Antibody Fv variants against a PqqD family protein

The target is a PqqD family protein from Sphingomonadaceae. Its site spans a strand and neighboring helices, where hydrophobic side chains lie among many acidic ones.

Target sequence: MTAAISGSTVVARNPSILFNDFDDGLMMMDIDSGNYFDIDSVGGRIWALIDAPATLDVICESLVAEYDVDADVCRTETIGFIEELAEKGLVTLQES

Starting antibody Fv: VH: QVQLQQWGAGLLKPSETLSLTCAVYGGSLPHHRWSWIRQPPGKGLEWIGEITRTGGTNYNPSLKSRVTMSVDTSKNQFSLKVSSVTAADTAVYFCARASNVSHEMDVWGKGTTVTVSS VL: QSVLTQPPSASGTPGQRVSISCSGSSSNIGATFVWWYQQLPGTAPKLLIFGNNKRPSGVPDRFSGSKSGTSASLAISGLRSEDEADYYCAAVDISLRAVVFGTGTKVTVL

The two are predicted to dock like this:
């Protein structure tokens, strides 16, 4: 069951995820599963924004400030990306 | 809800350049990878490569010297070129949306048959 | 080499369990998630399993995946005539920085 994400949902890194810069994005590994992942530069920026736990609202405000994208499009796609990260075990979601 | 529509020339002569385009409907290009895959008649799947919204590419090493991908974010389209084609490039070519994180392709175009004649 | 190896065919009667193996290496199945495609005749592949063992919405639970070491397996329980298709495993190979596919398995329902 996928948790519903709202603007007040808190997104936090799973501490089992090691990562290093690679090309314009990140190479990542879950030390618990041994699985590798990578993400592109935009995904890497989202990962940086959750260095400390952050709400979806804060993440999206930062991305809109940084990128030339429509705020509603940015929000929809950021939700989709965060859902994928949660599904793959890279982040945890806390409802408020 | 995301749909992919693809098009391009289906009949080529040896040494020509294959050129295909894929349009994305019901979504946008950020936060996914956009892939091309081919399947020769009666054979298995071969990954050609992928491109991101920022233009970052990653190509199958076996094809890298002949492959160029591009993205047009204003049109929500991405394209494939394969230069110097031979009969070995005859295949059905698919575009696909892939996970940014783990690369599985979850939305596919219907395919474009490309035939390279003699 | 960079190709994941599958048996060329598998068969069963309706209601049986069919398993398809996928053999890789430490640079692909041993390092990254495995996923599976079903390809019905004349159609594009459809994602059947991802994350080693997870099913996308709409895929029946009689399809299951597993991974151990450098090998993966797809199982189809309660085999139905509609399951007659080609099946491909796939993974990222971190050494090649490429997606690699299995050789494909044709499943026949007798």
């Amino acid at each position: 069951m996928t948790a519903a994400i709202s603007g007040s949902t808190v997104v936090a890194r799973n501490p089992s995820i090691l990562f290093n810069d690679f090309d314009d994005g990140l190479m990542m590994m879950d030390i618990d599963s041994g699985n590798y992942f990578d993400i592109d530069s935009v995904g890497g920026r989202i990962w940086a924004l959750i260095d400390a736990p952050a709400t979806l609202d804060v993440i999206c405000e930062s991305l809109v400030a940084e990128y030339d994208v429509d705020a509603d499009v940015c929000r929809t796609e950021t939700i989709g990306f965060i859902e994928e990260l949660a599904e793959k075990g890279l982040v945890t979601l806390q409802e408020s | 809800q995301v749909q992919l529509q693809q098009w391009g020339a289906g009949l080529l002569k040896p040494s020509e350049t294959l050129s295909l385009t894929c349009a994305v409907y019901g979504g946008s290009l950020p936060h996914h990878r956009w892939s091309w895959i081919r399947q020769p008649p009666g054979k298995g799947l071969e990954w050609i490569g992928e491109i991101t919204r920022t233009g970052g590419t990653n190509y199958n090493p076996s094809l890298k010297s002949r492959v160029t991908m591009s993205v047009d974010t204003s049109k929500n389209q991405f394209s494939l070129k394969v230069s110097s084609v031979t009969a070995a490039d005859t295949a059905v070519y698919f575009c696909a949306r892939a996970s940014n994180v783990s690369h599985e392709m979850d939305v596919w175009g219907k395919g474009t048959t490309v035939t390279v004649s003699s | 080499q960079s190709v994941l190896t599958q048996p060329p065919s598998a068969s069963g009667t309706p209601g049986q369990r069919v398993s398809i193996s996928c053999s890789g290496s430490s640079s692909n199945i041993g390092a990254t998630f495995v996923w599976w495609y079903q390809q019905l005749p004349g159609t594009a592949p459809k994602l059947l399993i991802f994350g080693n063992n997870k099913r996308p919405s709409g895929v029946p639970d009689r399809f299951s995946g597993s991974k151990s070491g450098t090998s993966a397996s797809l199982a189809i329980s309660g085999l139905r005539s509609e399951d007659e298709a080609d099946y491909y495993c796939a993974a990222v190979d971190i050494s090649l920085r490429a997606v690699v596919f299995g050789t494909g398995t044709k499943v026949t329902v007798l």

Binder residues carry H: for the heavy chain or L: for the light chain, numbered sequentially along each. Target residues have no prefix. All structures and effects described here come from computation, not experiment. Each mutant is made from, and compared with, the working design, meaning the best so far.

Mutant 1 has phenylalanine in place of H:Pro30, a CDR-H1 residue resting against Glu77. If this mutation is introduced, the predicted verdict for binding is a large improvement, and the mutant becomes the working design. The ring lies against Val42 and Tyr67, while neighboring H:His31 gains a hydrogen bond to Thr78. The larger side chain probably covers hydrophobic surface that proline cannot reach.

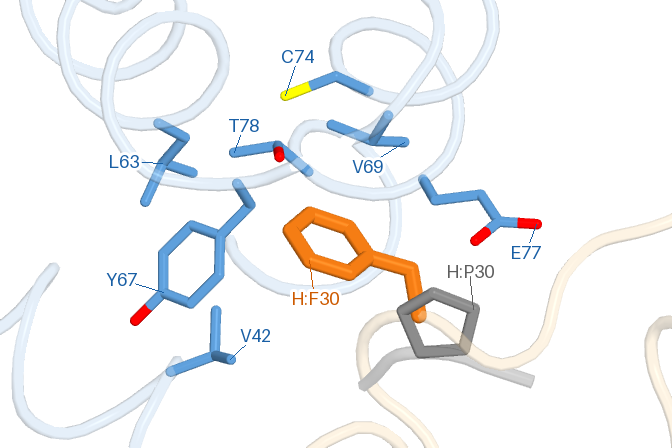
Phenylalanine (orange) in place of H:Pro30 (gray), with target residues including Val42, Tyr67 and Glu77 in blue. Dashes in these pictures mark polar contacts in a single prediction; the text goes by what most predictions agree on, which may be fewer bonds.

Mutant 2 has serine in place of L:Arg97, which contacts Phe22 from CDR-L3 and forms salt bridges with Asp23 and Asp38. Computation gives essentially unaltered binding, and the working design stands. Serine loses both bridges and only grazes Phe22, suggesting that these charge pairs add little net stability.

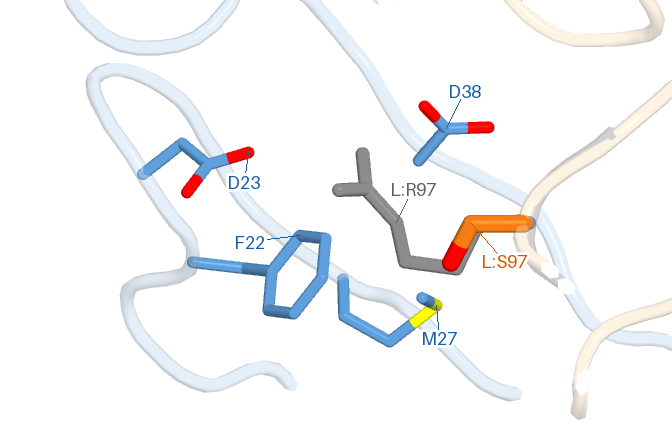
Serine in place of L:Arg97, shown with Phe22, Asp23 and Asp38.

Mutant 3 has tyrosine in place of H:Arg33, the CDR-H1 salt-bridge partner of Asp38. In this variant, the modelled interaction is greatly weakened, so arginine stays. Tyrosine hydrogen-bonds to the Asp38 backbone and touches Asp40, and the hydrogen bond from H:His103 shifts from the Asp38 side chain to its backbone. The carboxylate thus loses both heavy-chain partners, a likely cause of the decline.

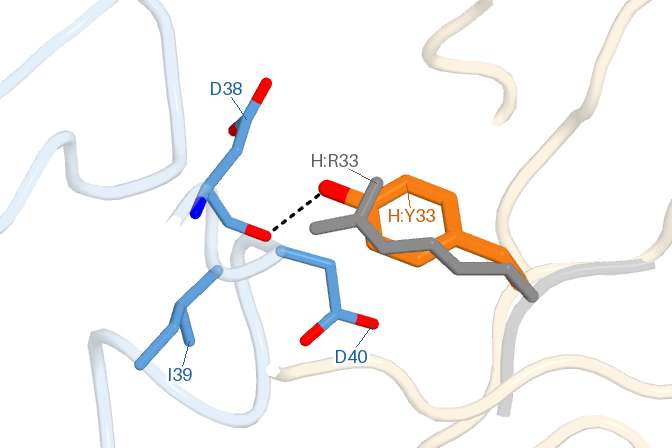
Tyrosine in place of H:Arg33, shown with Asp38, Ile39 and Asp40.

Mutant 4 has leucine in place of H:His31, which sits in CDR-H1 against Val42, Glu77, Thr78 and Phe81 and hydrogen-bonds to Thr78. The mutation is predicted to be highly favorable for binding and is carried forward. Leucine gives up the hydrogen bond but keeps those neighbors and reaches Ile46, while H:His32 gains a hydrogen bond to Glu77. This largely nonpolar pocket between helices appears to suit an aliphatic side chain better than a polar ring.

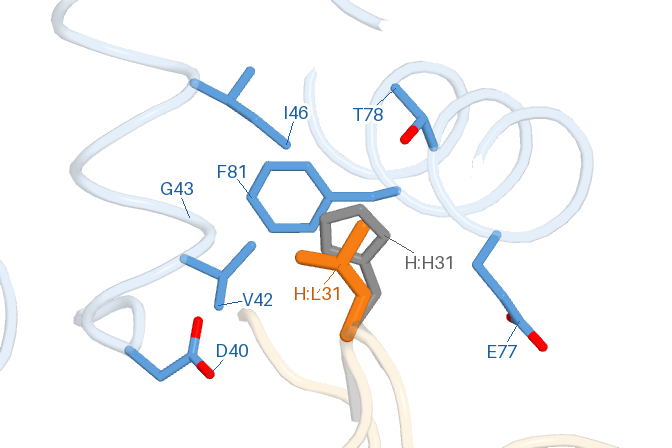
Leucine in place of H:His31, shown with Val42, Ile46, Glu77, Thr78 and Phe81.

Mutant 5 has glycine in place of H:Ser99, a CDR-H3 residue hydrogen-bonded to Glu84. With this mutation applied, binding is expected to be maintained, and the working design is unchanged. Glycine makes scant contact, but backbone hydrogen bonds from H:Asn100 and H:Val101 to Glu84 appear and may compensate for the missing hydroxyl.

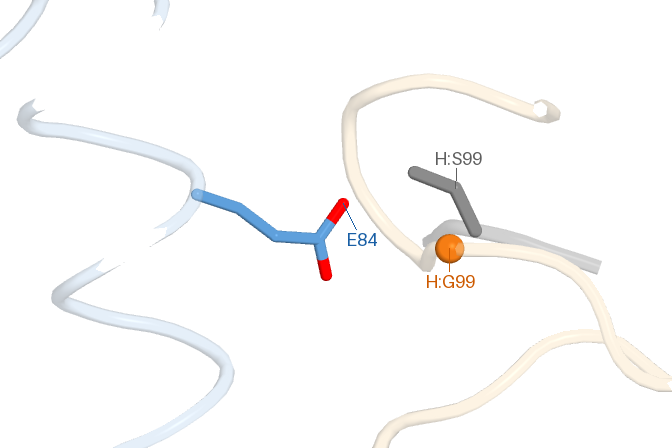
Glycine in place of H:Ser99, shown with Glu84.

Mutant 6 has glutamate in place of H:Asn100, which lies in CDR-H3 against Asp40 and Phe81 and hydrogen-bonds to both the backbone and side chain of Asp40. Following this mutation, the Fv is predicted to bind less tightly, so asparagine stays. Glutamate retains the packing and backbone bond but loses the side-chain bond and brings negative charge close to Asp40. Repulsion plausibly outweighs a new hydrogen bond from H:Thr52 to Asp40.

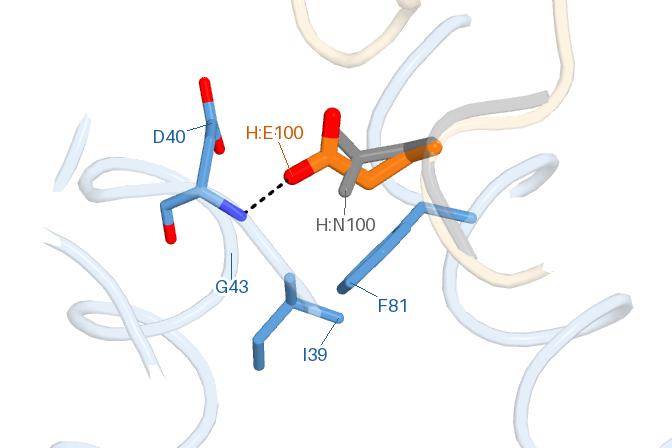
Glutamate in place of H:Asn100, shown with Asp40 and Phe81.

Mutant 7 has aspartate in place of H:Phe30, whose ring now contacts Val42, Tyr67, Val69, Cys74 and Glu77. If aspartate is introduced, the computed verdict for binding is severe impairment, and phenylalanine is retained. Aspartate touches only Glu77, and the hydrogen bonds from H:His32 to Glu77 and from H:Arg53 to the Asp68 backbone disappear. Like proline, it presumably leaves the hydrophobic patch uncovered, and it also sets one acid beside another.

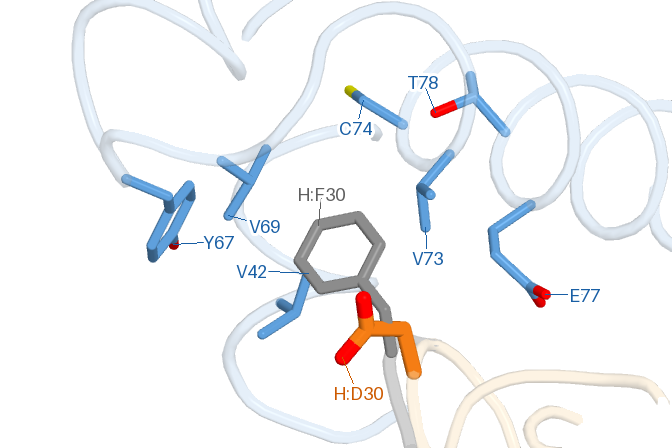
Aspartate in place of H:Phe30, shown with Val42, Tyr67, Val69, Cys74 and Glu77.

Mutant 8 has histidine in place of H:Ser102, another CDR-H3 hydrogen-bond partner of Glu84. The computed result is weaker binding, so serine stays. Histidine leans against Phe37 and Lys88 without bonding to Glu84, and the added packing apparently fails to repay that loss.

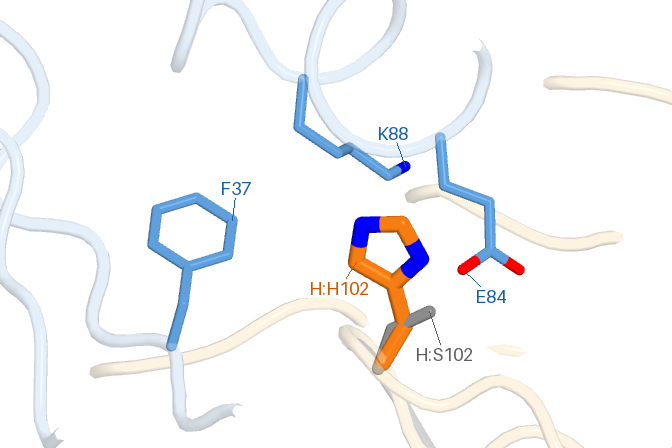
Histidine in place of H:Ser102, shown with Phe37, Glu84 and Lys88.

Mutant 9 has lysine in place of H:Ser102, again replacing the hydroxyl that engages Glu84. In the lysine variant, the predicted interaction is weakened, and the mutation is dropped. Lysine contacts Glu84 and Lys88 and forms a salt bridge with Glu87, but lacks the hydrogen bond. Together with histidine, this suggests that a small residue bonding to Glu84 fits better than a larger one with other contacts.

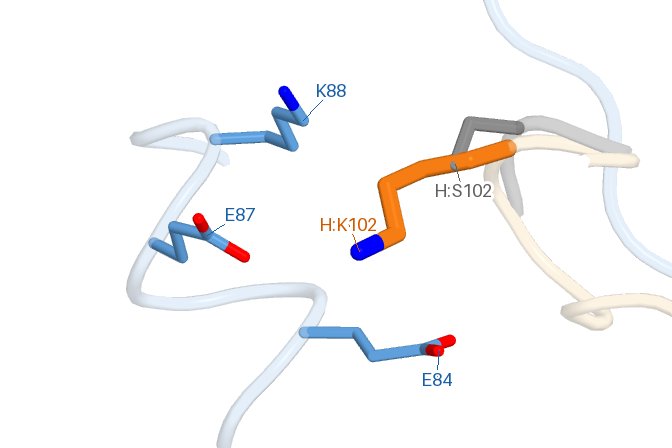
Lysine in place of H:Ser102, shown with Glu84, Glu87 and Lys88.

Mutant 10 has glutamate in place of L:Arg97, reversing the charge of the residue that touches Phe22 and pairs with Asp23 and Asp38. The mutation is roughly neutral for predicted binding and is not adopted. Glutamate still meets Phe22 but sits near the like-charged Asp23. As with serine, charge seems to matter little here, perhaps because water screens it.

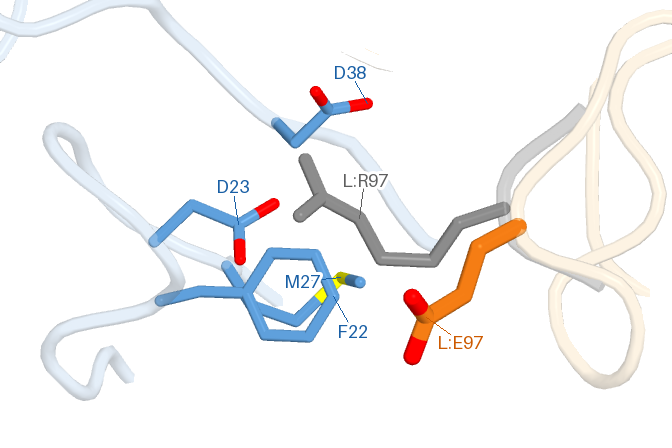
Glutamate in place of L:Arg97, shown with Phe22, Asp23 and Asp38.

Mutant 11 has arginine in place of L:Ala31, a CDR-L1 residue that rests on Tyr36 and shares a backbone-to-backbone hydrogen bond with it. With arginine present, modelled binding is maintained, leaving the working design as it is. Both contacts persist and the longer side chain adds none, so the backbone probably does the work.

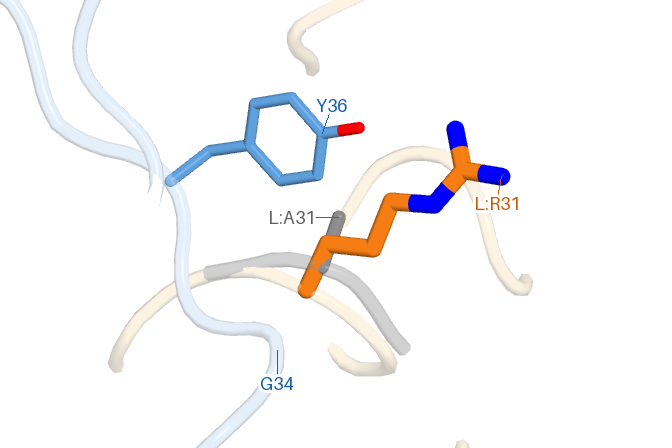
Arginine in place of L:Ala31, shown with Gly34 and Tyr36.

Mutant 12 has tyrosine in place of L:Ala31, the same partner of Tyr36. Following this mutation, the Fv is expected to bind about as tightly as the working design, which keeps alanine. The backbone bond and packing again survive, consistent with a strand contact that depends little on the side chain.

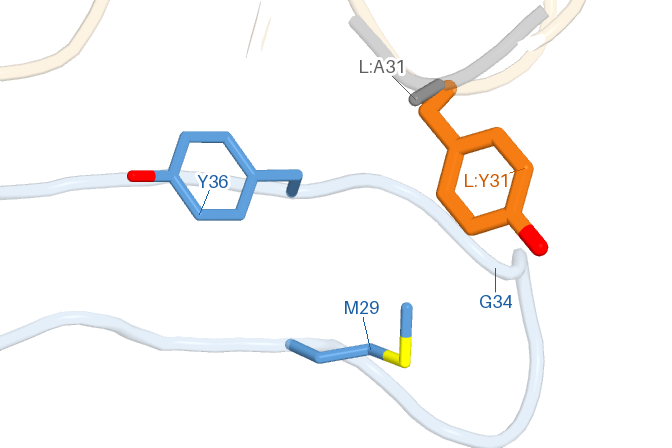
Tyrosine in place of L:Ala31, shown with Met29, Gly34 and Tyr36.

Mutant 13 has leucine in place of H:Val101, which contacts Phe37, Phe81 and Glu84 from CDR-H3. If leucine is introduced, the predicted verdict for binding is no appreciable change, and valine stays. Leucine leaves Phe81 but adds Ile39, Leu85, Lys88 and Leu90. Meanwhile, the Asp38 side chain loses its bonds to H:Arg33 and H:His103, and the Asp40 backbone loses its bond to H:Asn100. The wider packing and the polar losses may cancel.

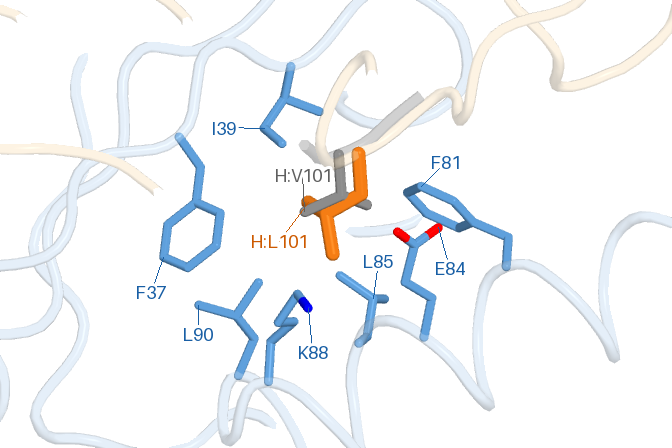
Leucine in place of H:Val101, shown with Phe37, Ile39, Phe81, Leu85 and Leu90.

Mutant 14 has phenylalanine in place of H:Leu31, in the pocket lined by Val42, Ile46, Glu77, Thr78 and Phe81. Computation gives much weaker binding, so leucine is retained. The ring touches the same residues, so their identity does not explain the result. However, H:Phe30 loses contact with Cys74, and the hydrogen bonds from H:His32 to Glu77 and from H:Ser102 to Glu84 vanish. A bulky, rigid ring may disturb how the loops sit.

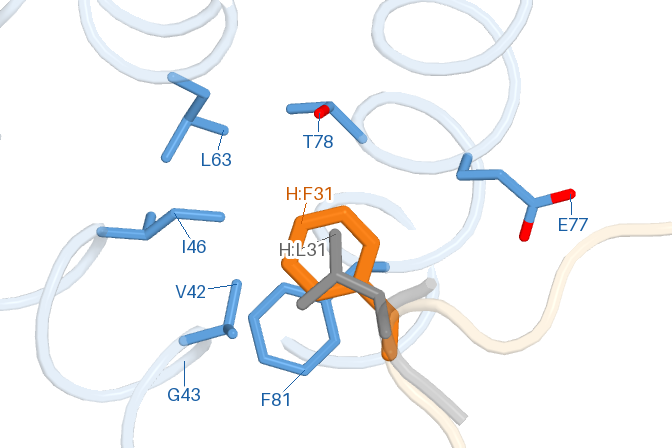
Phenylalanine in place of H:Leu31, shown with Val42, Ile46, Glu77, Thr78 and Phe81.

Mutant 15 has tyrosine in place of H:Arg53, a CDR-H2 residue hydrogen-bonded to the Asp68 backbone. In this variant, the modelled interaction is strengthened, and the mutation is kept. Tyrosine bonds to the same backbone, so its own contacts offer no clear explanation. The gain may come from new packing elsewhere: H:Thr54 against Tyr67, H:Ser28 against Glu77 and H:His103 against Asp38.

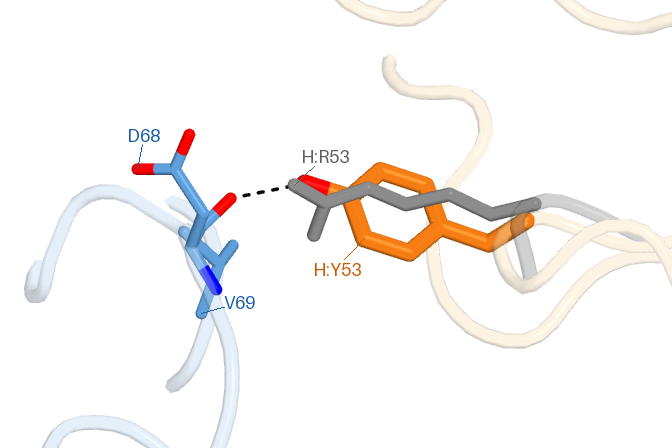
Tyrosine in place of H:Arg53, shown with Asp68 and Val69.

The best design overall is mutant 15, combining H:Phe30, H:Leu31 and H:Tyr53. Its interface is confidently modelled, and its predicted binding is far better than that of the starting Fv.

Final sequence: VH: QVQLQQWGAGLLKPSETLSLTCAVYGGSLFLHRWSWIRQPPGKGLEWIGEITYTGGTNYNPSLKSRVTMSVDTSKNQFSLKVSSVTAADTAVYFCARASNVSHEMDVWGKGTTVTVSS VL: QSVLTQPPSASGTPGQRVSISCSGSSSNIGATFVWWYQQLPGTAPKLLIFGNNKRPSGVPDRFSGSKSGTSASLAISGLRSEDEADYYCAAVDISLRAVVFGTGTKVTVL

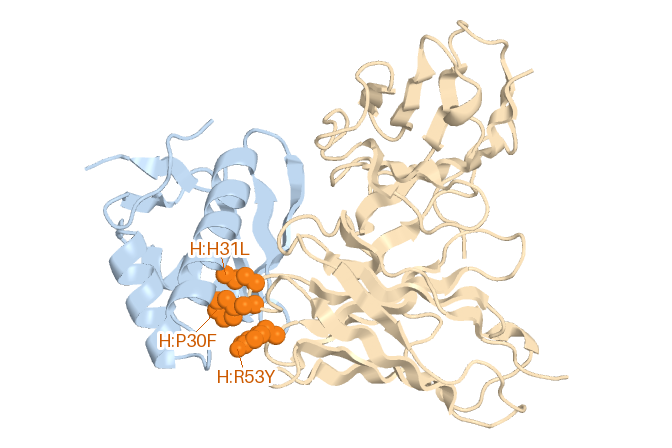
The final complex, with the target pale blue, the binder pale orange and side chains that differ from the start as orange spheres.

For this target, the predictions favor a hydrophobic CDR-H1 anchor: an aromatic ring at H:30 over Val42 and Tyr67, and an aliphatic leucine at H:31 reaching Ile46. Around it, they favor arginine at H:33 for Asp38, a neutral amide at H:100 for Asp40, a small hydrogen-bond donor at H:102 for Glu84, and tyrosine over arginine at H:53. Positions L:31, L:97, H:99 and H:101 tolerate the replacements tried without evident benefit. The predictions argue against short or acidic residues at H:30, rings at H:31, negative charge at H:100, large side chains at H:102, and giving up the H:33 salt bridge without compensation.